Designing a minibinder against the molybdopterin synthase sulfur carrier subunit

A phenylalanine near the start of the chain, carried on a beta strand, is the most distinctive residue of the site considered here. It belongs to the target, the molybdopterin synthase sulfur carrier subunit from Pseudomonadota. The binder is a miniprotein of 67 residues.

Target sequence: MINVLFFAQVRELVGSAGLTVDGEYATVEALRAALAAKGERWTLALESGRLLAAVNQTLVSPQHPLHSGDEVAFFPPVTGG

Starting binder sequence: MEEKELSKEEALKEIERLAKKNPGKMYLVKKIDDDGKISYWAIFDDDDGNAIYIVFSEDDVKVYIYR

Here is the predicted structure of the unmutated complex.
């Protein structure tokens, strides 16, 4: 079970502050792709290359491994710099 | 997007203001860059749907408003 949180434009586009997923996801990228496949708004909100992720409040790469009990936050990158 | 560089004192005041306006909505994230430098990000969603990032680094504090 992974607790997923959404912030900023990601939260606005998906229309939710987060969700819990029970699937097995090896990495952050696997989770992102699964969520992005849920629909057009999800695909837009979670677009690869324009998204940052944190696992247990530490900013990580898309290759970062996930384990049951992890908290994953998705939010857009800071522009301008 | 708006970027504003703040003194440490100004940043603490802004954090207090945002926390009061958005109780329970602040999310803190740590970033460790390739040099080992650490920055902390405080992420807020305000009532108007704007995202506000406050980034604390060794040298400065910056506030970003993202849509």

All structures and effects on binding described here come from a computational model, and none is measured. Each trial makes one or more substitutions in the parent sequence, meaning the best binder so far, and is compared with it. Substituted positions always belong to the binder. The first parent sequence is the starting design, which the model cannot place on the target with confidence.

1. Y to W at position 27 is predicted to impair binding. The substitution enlarges an aromatic side chain on the binder's second strand and removes its hydroxyl. Neither version has a dependable placement on the target, so no particular contact explains the result. The parent sequence keeps Y27.

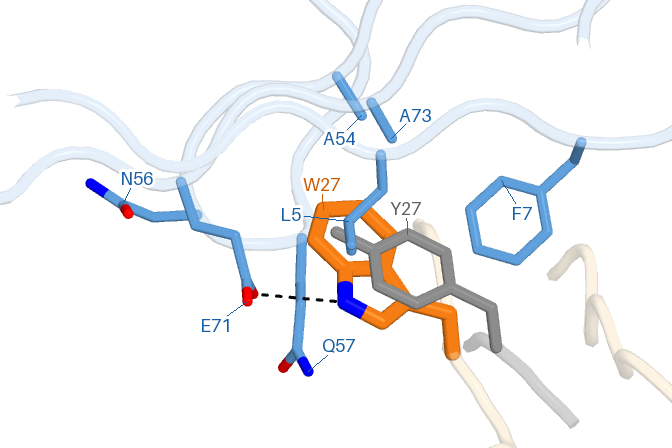
Y to W at position 27, with the old side chain in gray, the new one in orange, and target residues including F7, Q57 and E71 in blue. Here and below, any dashes link polar atoms that lie close in one sampled model; the text goes by what most predictions agree on, which may be fewer bonds.

2. With K to Y at position 30 and Y to H at position 53, the modelled interface deteriorates. The second strand trades a positive charge for an aromatic ring, while the fourth receives a smaller, more polar ring. The binder's placement is still uncertain, the two effects cannot be separated, and both substitutions are dropped.

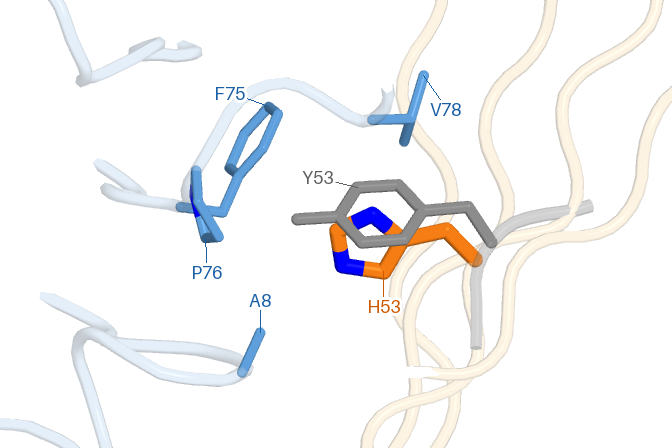
Y to H at position 53, shown with target A8, F75, P76 and V78.

3. W to L at position 41, I to Y at position 43 and D to Y at position 45 are together predicted to be deleterious. Alternate residues of a strand point the same way, so this trial reshapes one face of the third strand, moving aromatic bulk along it and removing a negative charge. There are no trustworthy contacts to show which change matters, and the parent sequence stands.

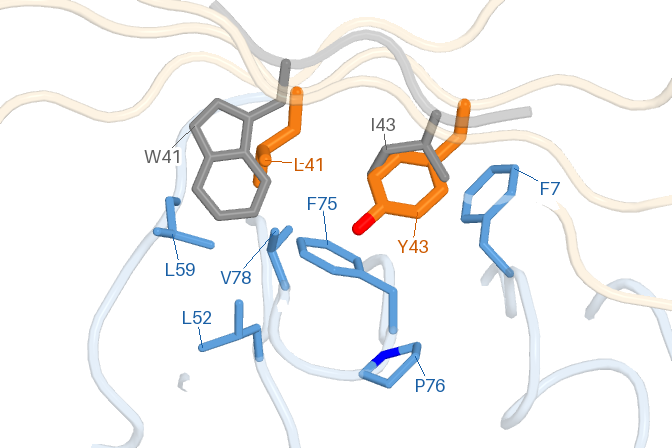
W to L at position 41 and I to Y at position 43, with target residues including F7, L52, L59 and F75.

4. The pairing of I to T at position 43 with R to K at position 67 is predicted to impair binding. Threonine keeps the branched shape of isoleucine on the third strand but is smaller and more polar, and lysine preserves the charge at the end of the chain. Lost hydrophobic surface is a possible cause, although no reliable pose supports it. Neither substitution is kept.

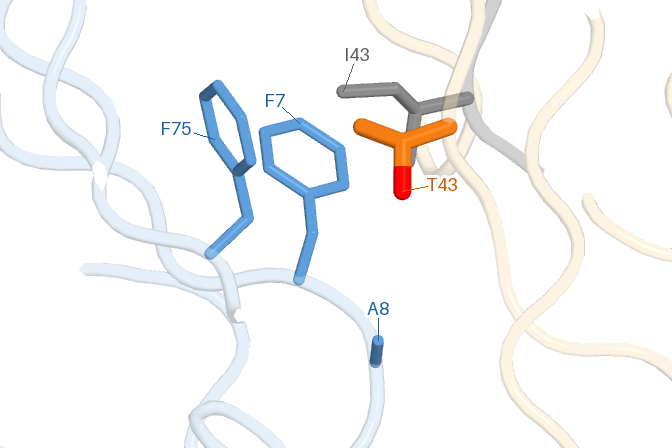
I to T at position 43, shown with target F7, A8 and F75.

5. K to Y at position 31 is predicted to be roughly neutral. Replacing this flexible, charged side chain on the second strand with a large aromatic one leaves the binder's placement unresolved. The parent sequence is unchanged.

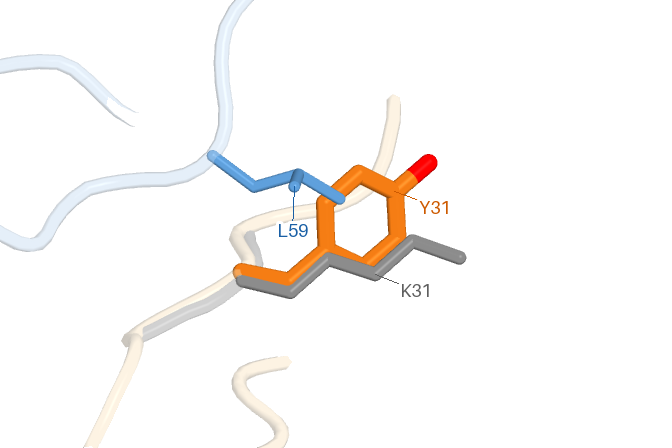
K to Y at position 31, shown with target L59.

6. V to I at position 29, K to A at position 31 and Y to M at position 66 come together, and the modelled interface improves. The binder now takes up a well-defined pose. On its second strand, I29 lies against target A54, T58, L59 and F75, and A31 meets target L59. On the fifth strand, M66 rests on target V78. Plausibly the extra carbon of isoleucine fills a largely hydrophobic patch while alanine removes a long, charged side chain from beside a leucine, but no single substitution can be credited. All three enter the parent sequence.

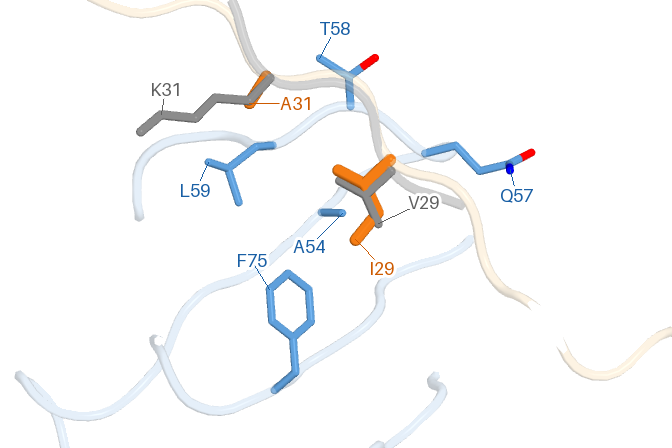
V to I at position 29 and K to A at position 31, with target A54, Q57, T58, L59 and F75.

7. K to R at position 8, M to L at position 26 and Y to L at position 27 are jointly predicted to improve binding. Position 8, in the binder's helix, has no lasting contact in either form, and L26 gains only a light touch on target F7. The old Y27 packs against target L5, F7, Q57, E71 and A73 and hydrogen bonds to E71, whereas L27 sits on a wholly nonpolar group, target F7, A73 and F75. Nearby, binder L28 loses its backbone hydrogen bond to target Q57, and binder I29 gains Q57 while leaving target A54 and T58. A better fit of leucine against the phenylalanines may outweigh the lost hydrogen bonds, though the trial does not isolate it. The whole set is carried forward.

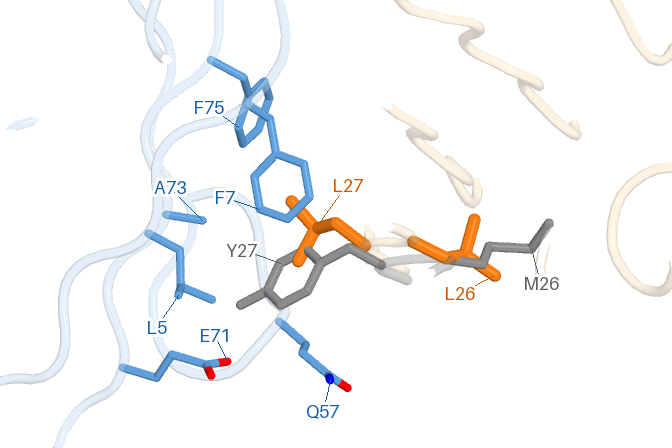
Y to L at position 27 and M to L at position 26, with target residues including F7, E71, A73 and F75.

8. After I to S at position 29 and G to Y at position 49, the modelled interface deteriorates sharply. In the parent sequence, I29 presses on target Q57 and F75 and G49 grazes target E12, but the variant can no longer be placed reliably. Serine may leave the target's ring poorly covered, and tyrosine may not fit where the fourth strand has a glycine. Both are discarded.

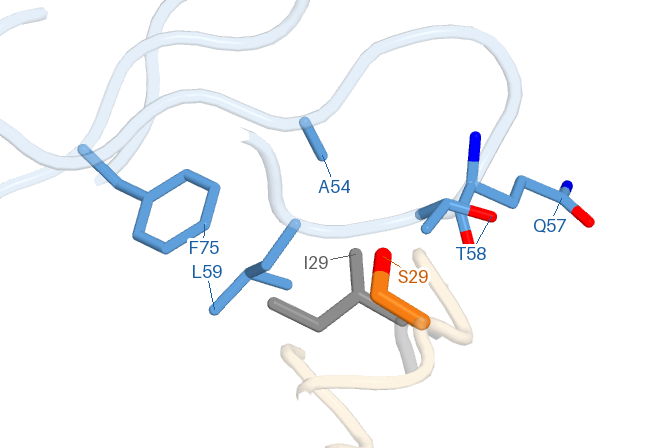
I to S at position 29, shown with target A54, Q57, T58, L59 and F75.

9. L to I at position 26, L to K at position 27 and I to V at position 29 are predicted to be strongly deleterious. The defined pose disappears. Lysine brings a charge to the spot where L27 meets target F7, A73 and F75, and burying a charge among nonpolar groups is usually costly. That is the likeliest cause, although the shorter side chain at 29 and the altered branching at 26 may contribute. The parent sequence stays as it is.

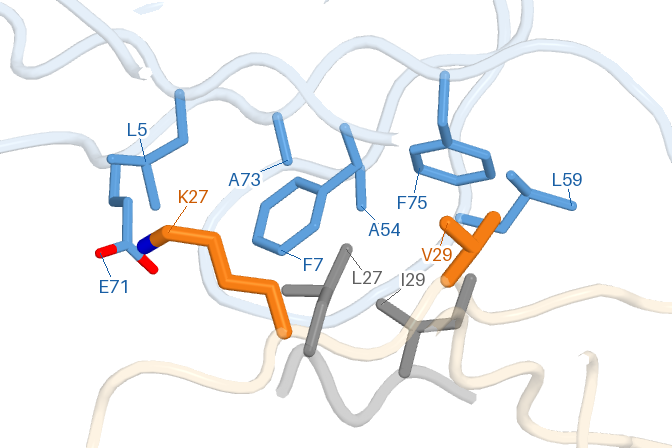
L to K at position 27 and I to V at position 29, with the variant laid onto the earlier design's pose beside target residues including F7, A73 and F75.

10. A to S at position 51 leaves the modelled interface essentially unchanged. Both side chains sit against target A8 from the fourth strand, so there appears to be room for a hydroxyl, with no evident reward for it. The parent sequence retains alanine.

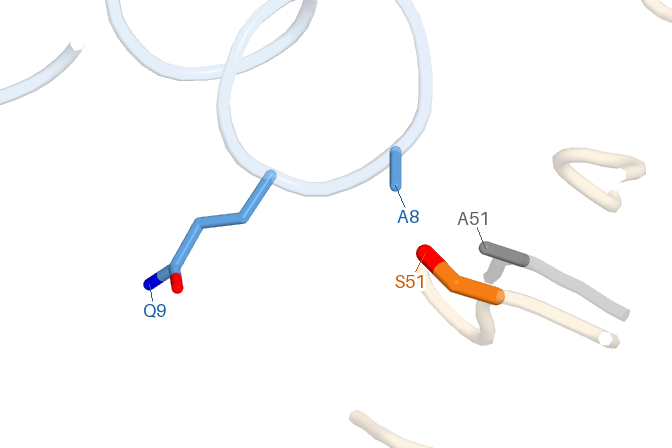
A to S at position 51, shown with target A8 and Q9.

11. L to K at position 26 with Y to I at position 64 is predicted to impair binding severely. Beforehand, L26 only brushes target F7, while Y64 on the fifth strand leans on target V78. Afterwards the model finds no dependable arrangement. Isoleucine may lack the reach and broad face that tyrosine offers the valine, but the new charge on the second strand could also be responsible. Neither is adopted.

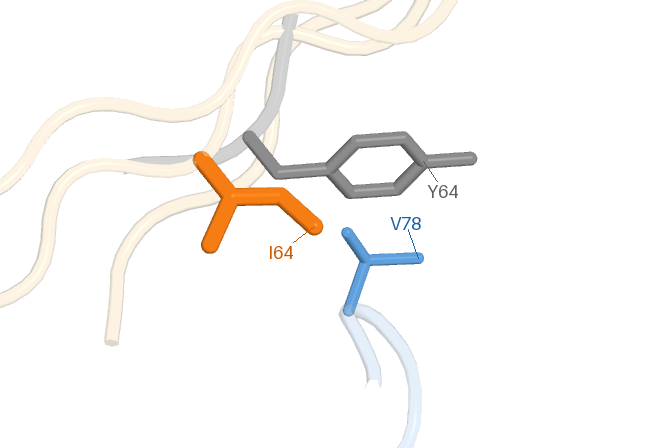
Y to I at position 64, shown with target V78.

12. With I to V at position 29 and M to I at position 66, the modelled interface deteriorates. V29 still reaches target F75, but touches target A54 and L59 in place of Q57. I66 gives up the contact that methionine makes with target V78, and binder I43 comes away from target F7. Even conservative hydrophobic exchanges, it seems, can shift the packing on a neighbouring strand. I29 and M66 remain.

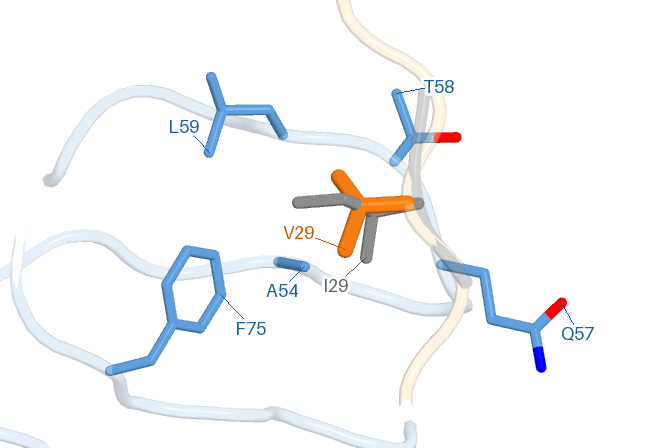
I to V at position 29, shown with target A54, Q57, T58, L59 and F75.

13. Y to V at position 64 and M to L at position 66 are predicted to be highly deleterious. Both original side chains contact target V78, and without them the binder has no settled placement. The replacements are also hydrophobic, which suggests that length and shape matter here. This agrees with trial 11, although neither trial changes position 64 alone. The variant is set aside.

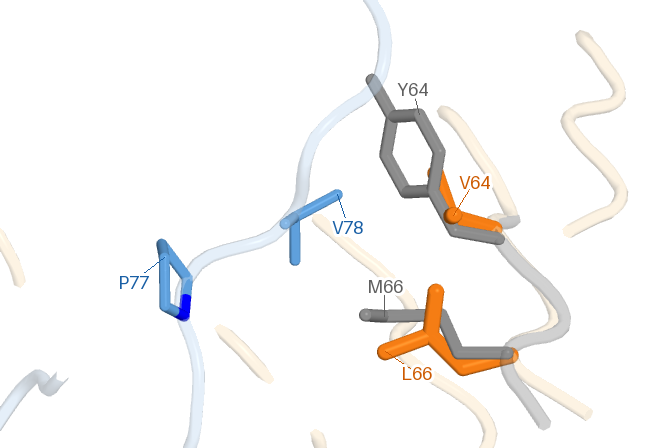
Y to V at position 64 and M to L at position 66, with target P77 and V78.

14. Combining L to V at position 26 with A to G at position 51 is predicted to impair binding. V26 loses the faint contact with target F7, and G51 only skims target A8, against which alanine rests its methyl group. Glycine also tends to destabilize strands, so looser packing and a more flexible backbone are both possible explanations. The parent sequence takes neither substitution.

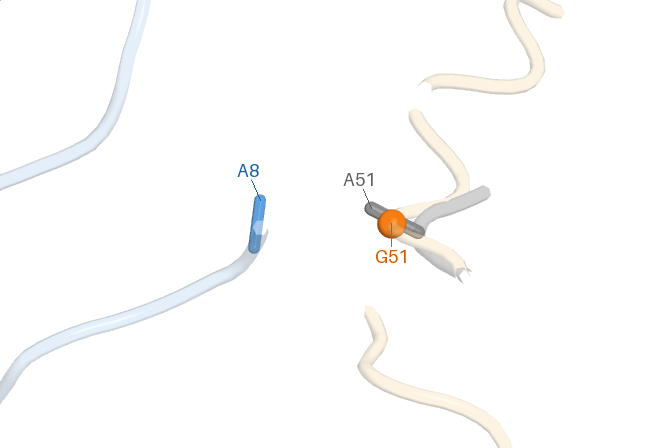
A to G at position 51, shown with target A8.

15. With S to T at position 7 and K to R at position 25, the modelled interface improves greatly. Both positions lie in binder loops, and position 7 makes no persistent contact before or after. K25 merely sits near the like charge of target R11. R25 remains near that charge, but also hydrogen bonds to the backbone of target F6 and lies against target F7. Arginine's flat guanidinium group suits both roles, which probably explains the gain, though a contribution from threonine cannot be excluded. Binder M1 loses its contact with target V78. Both substitutions join the parent sequence.

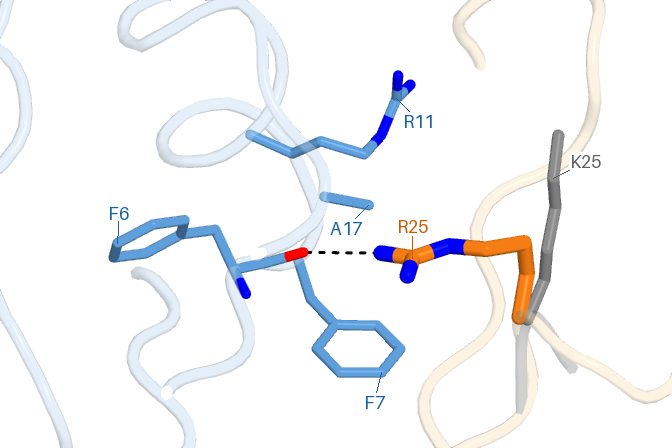
K to R at position 25, shown with target F6, F7, R11 and A17.

16. A to S at position 51 and V to I at position 55, both on the fourth strand, are predicted to be beneficial. S51 keeps the contact with target A8, and the longer I55 just reaches target V78, where valine has no stable contact. Because serine alone is neutral in trial 10, isoleucine is the likelier source of the gain, although its contact is marginal and the parent sequence has changed since then. Both are carried forward.

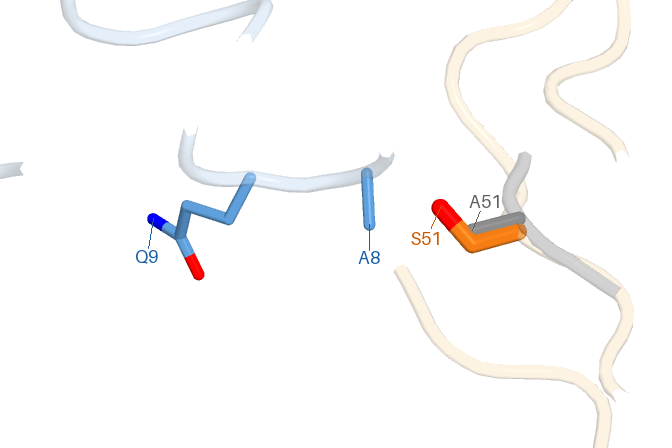
A to S at position 51, with target A8 and Q9 drawn alongside.

17. R to E at position 25, L to I at position 27 and Y to M at position 64 are predicted to impair binding greatly. E25 turns the like-charge pairing with target R11 into a salt bridge, and M64 still contacts target V78. However, I27 holds only target F7, losing A73 and F75. Binder D45 also leaves target F7, and binder I29 shifts from target Q57 to T58. The poorer packing around the phenylalanines may be decisive, and the new salt bridge does not rescue the combination. The parent sequence is retained.

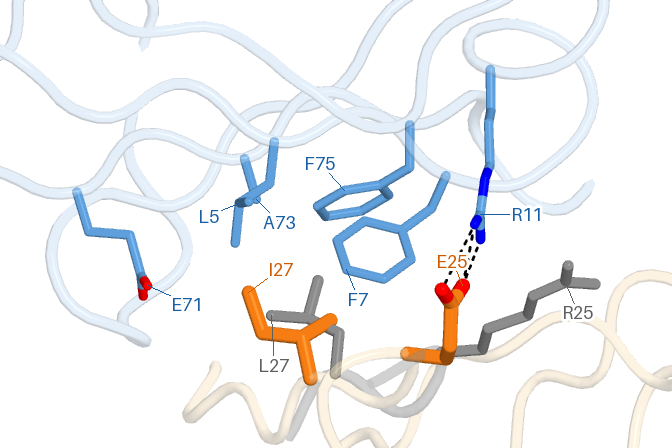
L to I at position 27 and R to E at position 25, with target residues including F7, R11, A73 and F75.

18. Following L to F at position 26, I to A at position 29 and A to N at position 31, the modelled interface deteriorates. F26 touches target F7 as lightly as leucine does, and N31 maintains the contact with target L59. The clearest change is at position 29, where alanine keeps target Q57 but falls short of A54 and F75. Binder I43 also loses target F7. An underfilled hydrophobic patch is a reasonable inference, and none of these substitutions is kept.

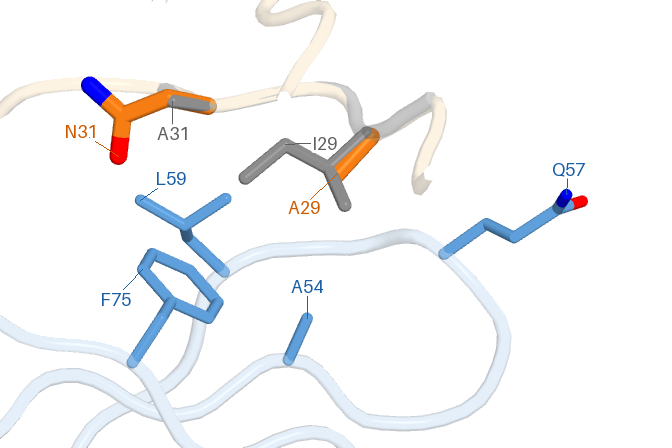
I to A at position 29 and A to N at position 31, with target A54, Q57, L59 and F75.

19. N to S at position 50 is predicted to improve binding. Neither side chain at this fourth-strand position engages the target consistently, so the contacts do not explain the gain. Serine enters the parent sequence.

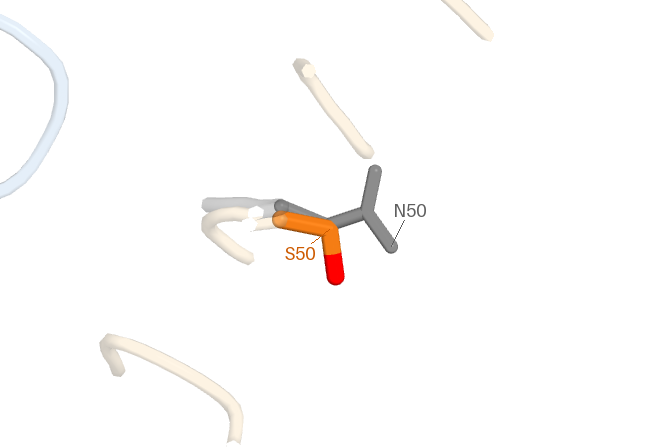
N to S at position 50, with no target residue near enough to be drawn.

The best design overall is the product of trial 19, and it carries the substitutions of trials 6, 7, 15, 16 and 19. Its interface is modelled with confidence, and it is predicted to bind far better than the starting design.

Final binder sequence: MEEKELTREEALKEIERLAKKNPGRLLLIKAIDDDGKISYWAIFDDDDGSSIYIIFSEDDVKVYIMR

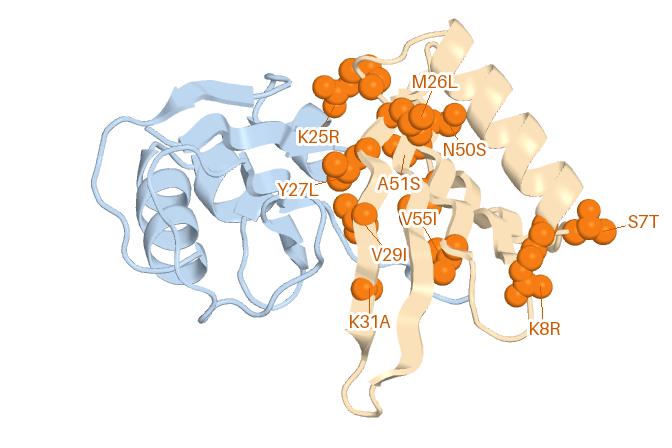
The whole final complex, with the target in pale blue, the binder in pale orange, and side chains that differ from the start as orange spheres.

Against this target, the predictions favor a binder sheet that covers target F7 and F75 with well-fitted hydrophobic side chains. Binder L27 and I43 touch both rings, I29 spans target A54, Q57 and F75, and W41 covers target L52, L59 and F75. The small binder A31 also meets target L59. Backbone hydrogen bonds align the second strand, joining binder L28 to target Q57 and binder K30 to target Q57 and L59.

Around this core, the predictions favor arginine at binder position 25, where it can reach target F7 and the backbone of F6 despite the nearby R11. Alanine or serine suits position 51 against target A8. Binder D45 and Y53 offer hydrogen bonds to the target backbone at A8 and P76 respectively, and the rings of binder Y53 and Y64 cover target V78. Methionine is retained at position 66, although its contact with V78 does not persist in the final model.

The predictions argue against shrinking binder position 29, placing a charged or beta-branched residue at 27, reducing 51 to glycine, replacing the ring at 64 with an aliphatic side chain, or giving up R25 for a salt bridge. Each of these cautions rests on substitutions made in combination, so they are best read together: the modelled interface is most favorable when the target's phenylalanines and V78 stay closely covered.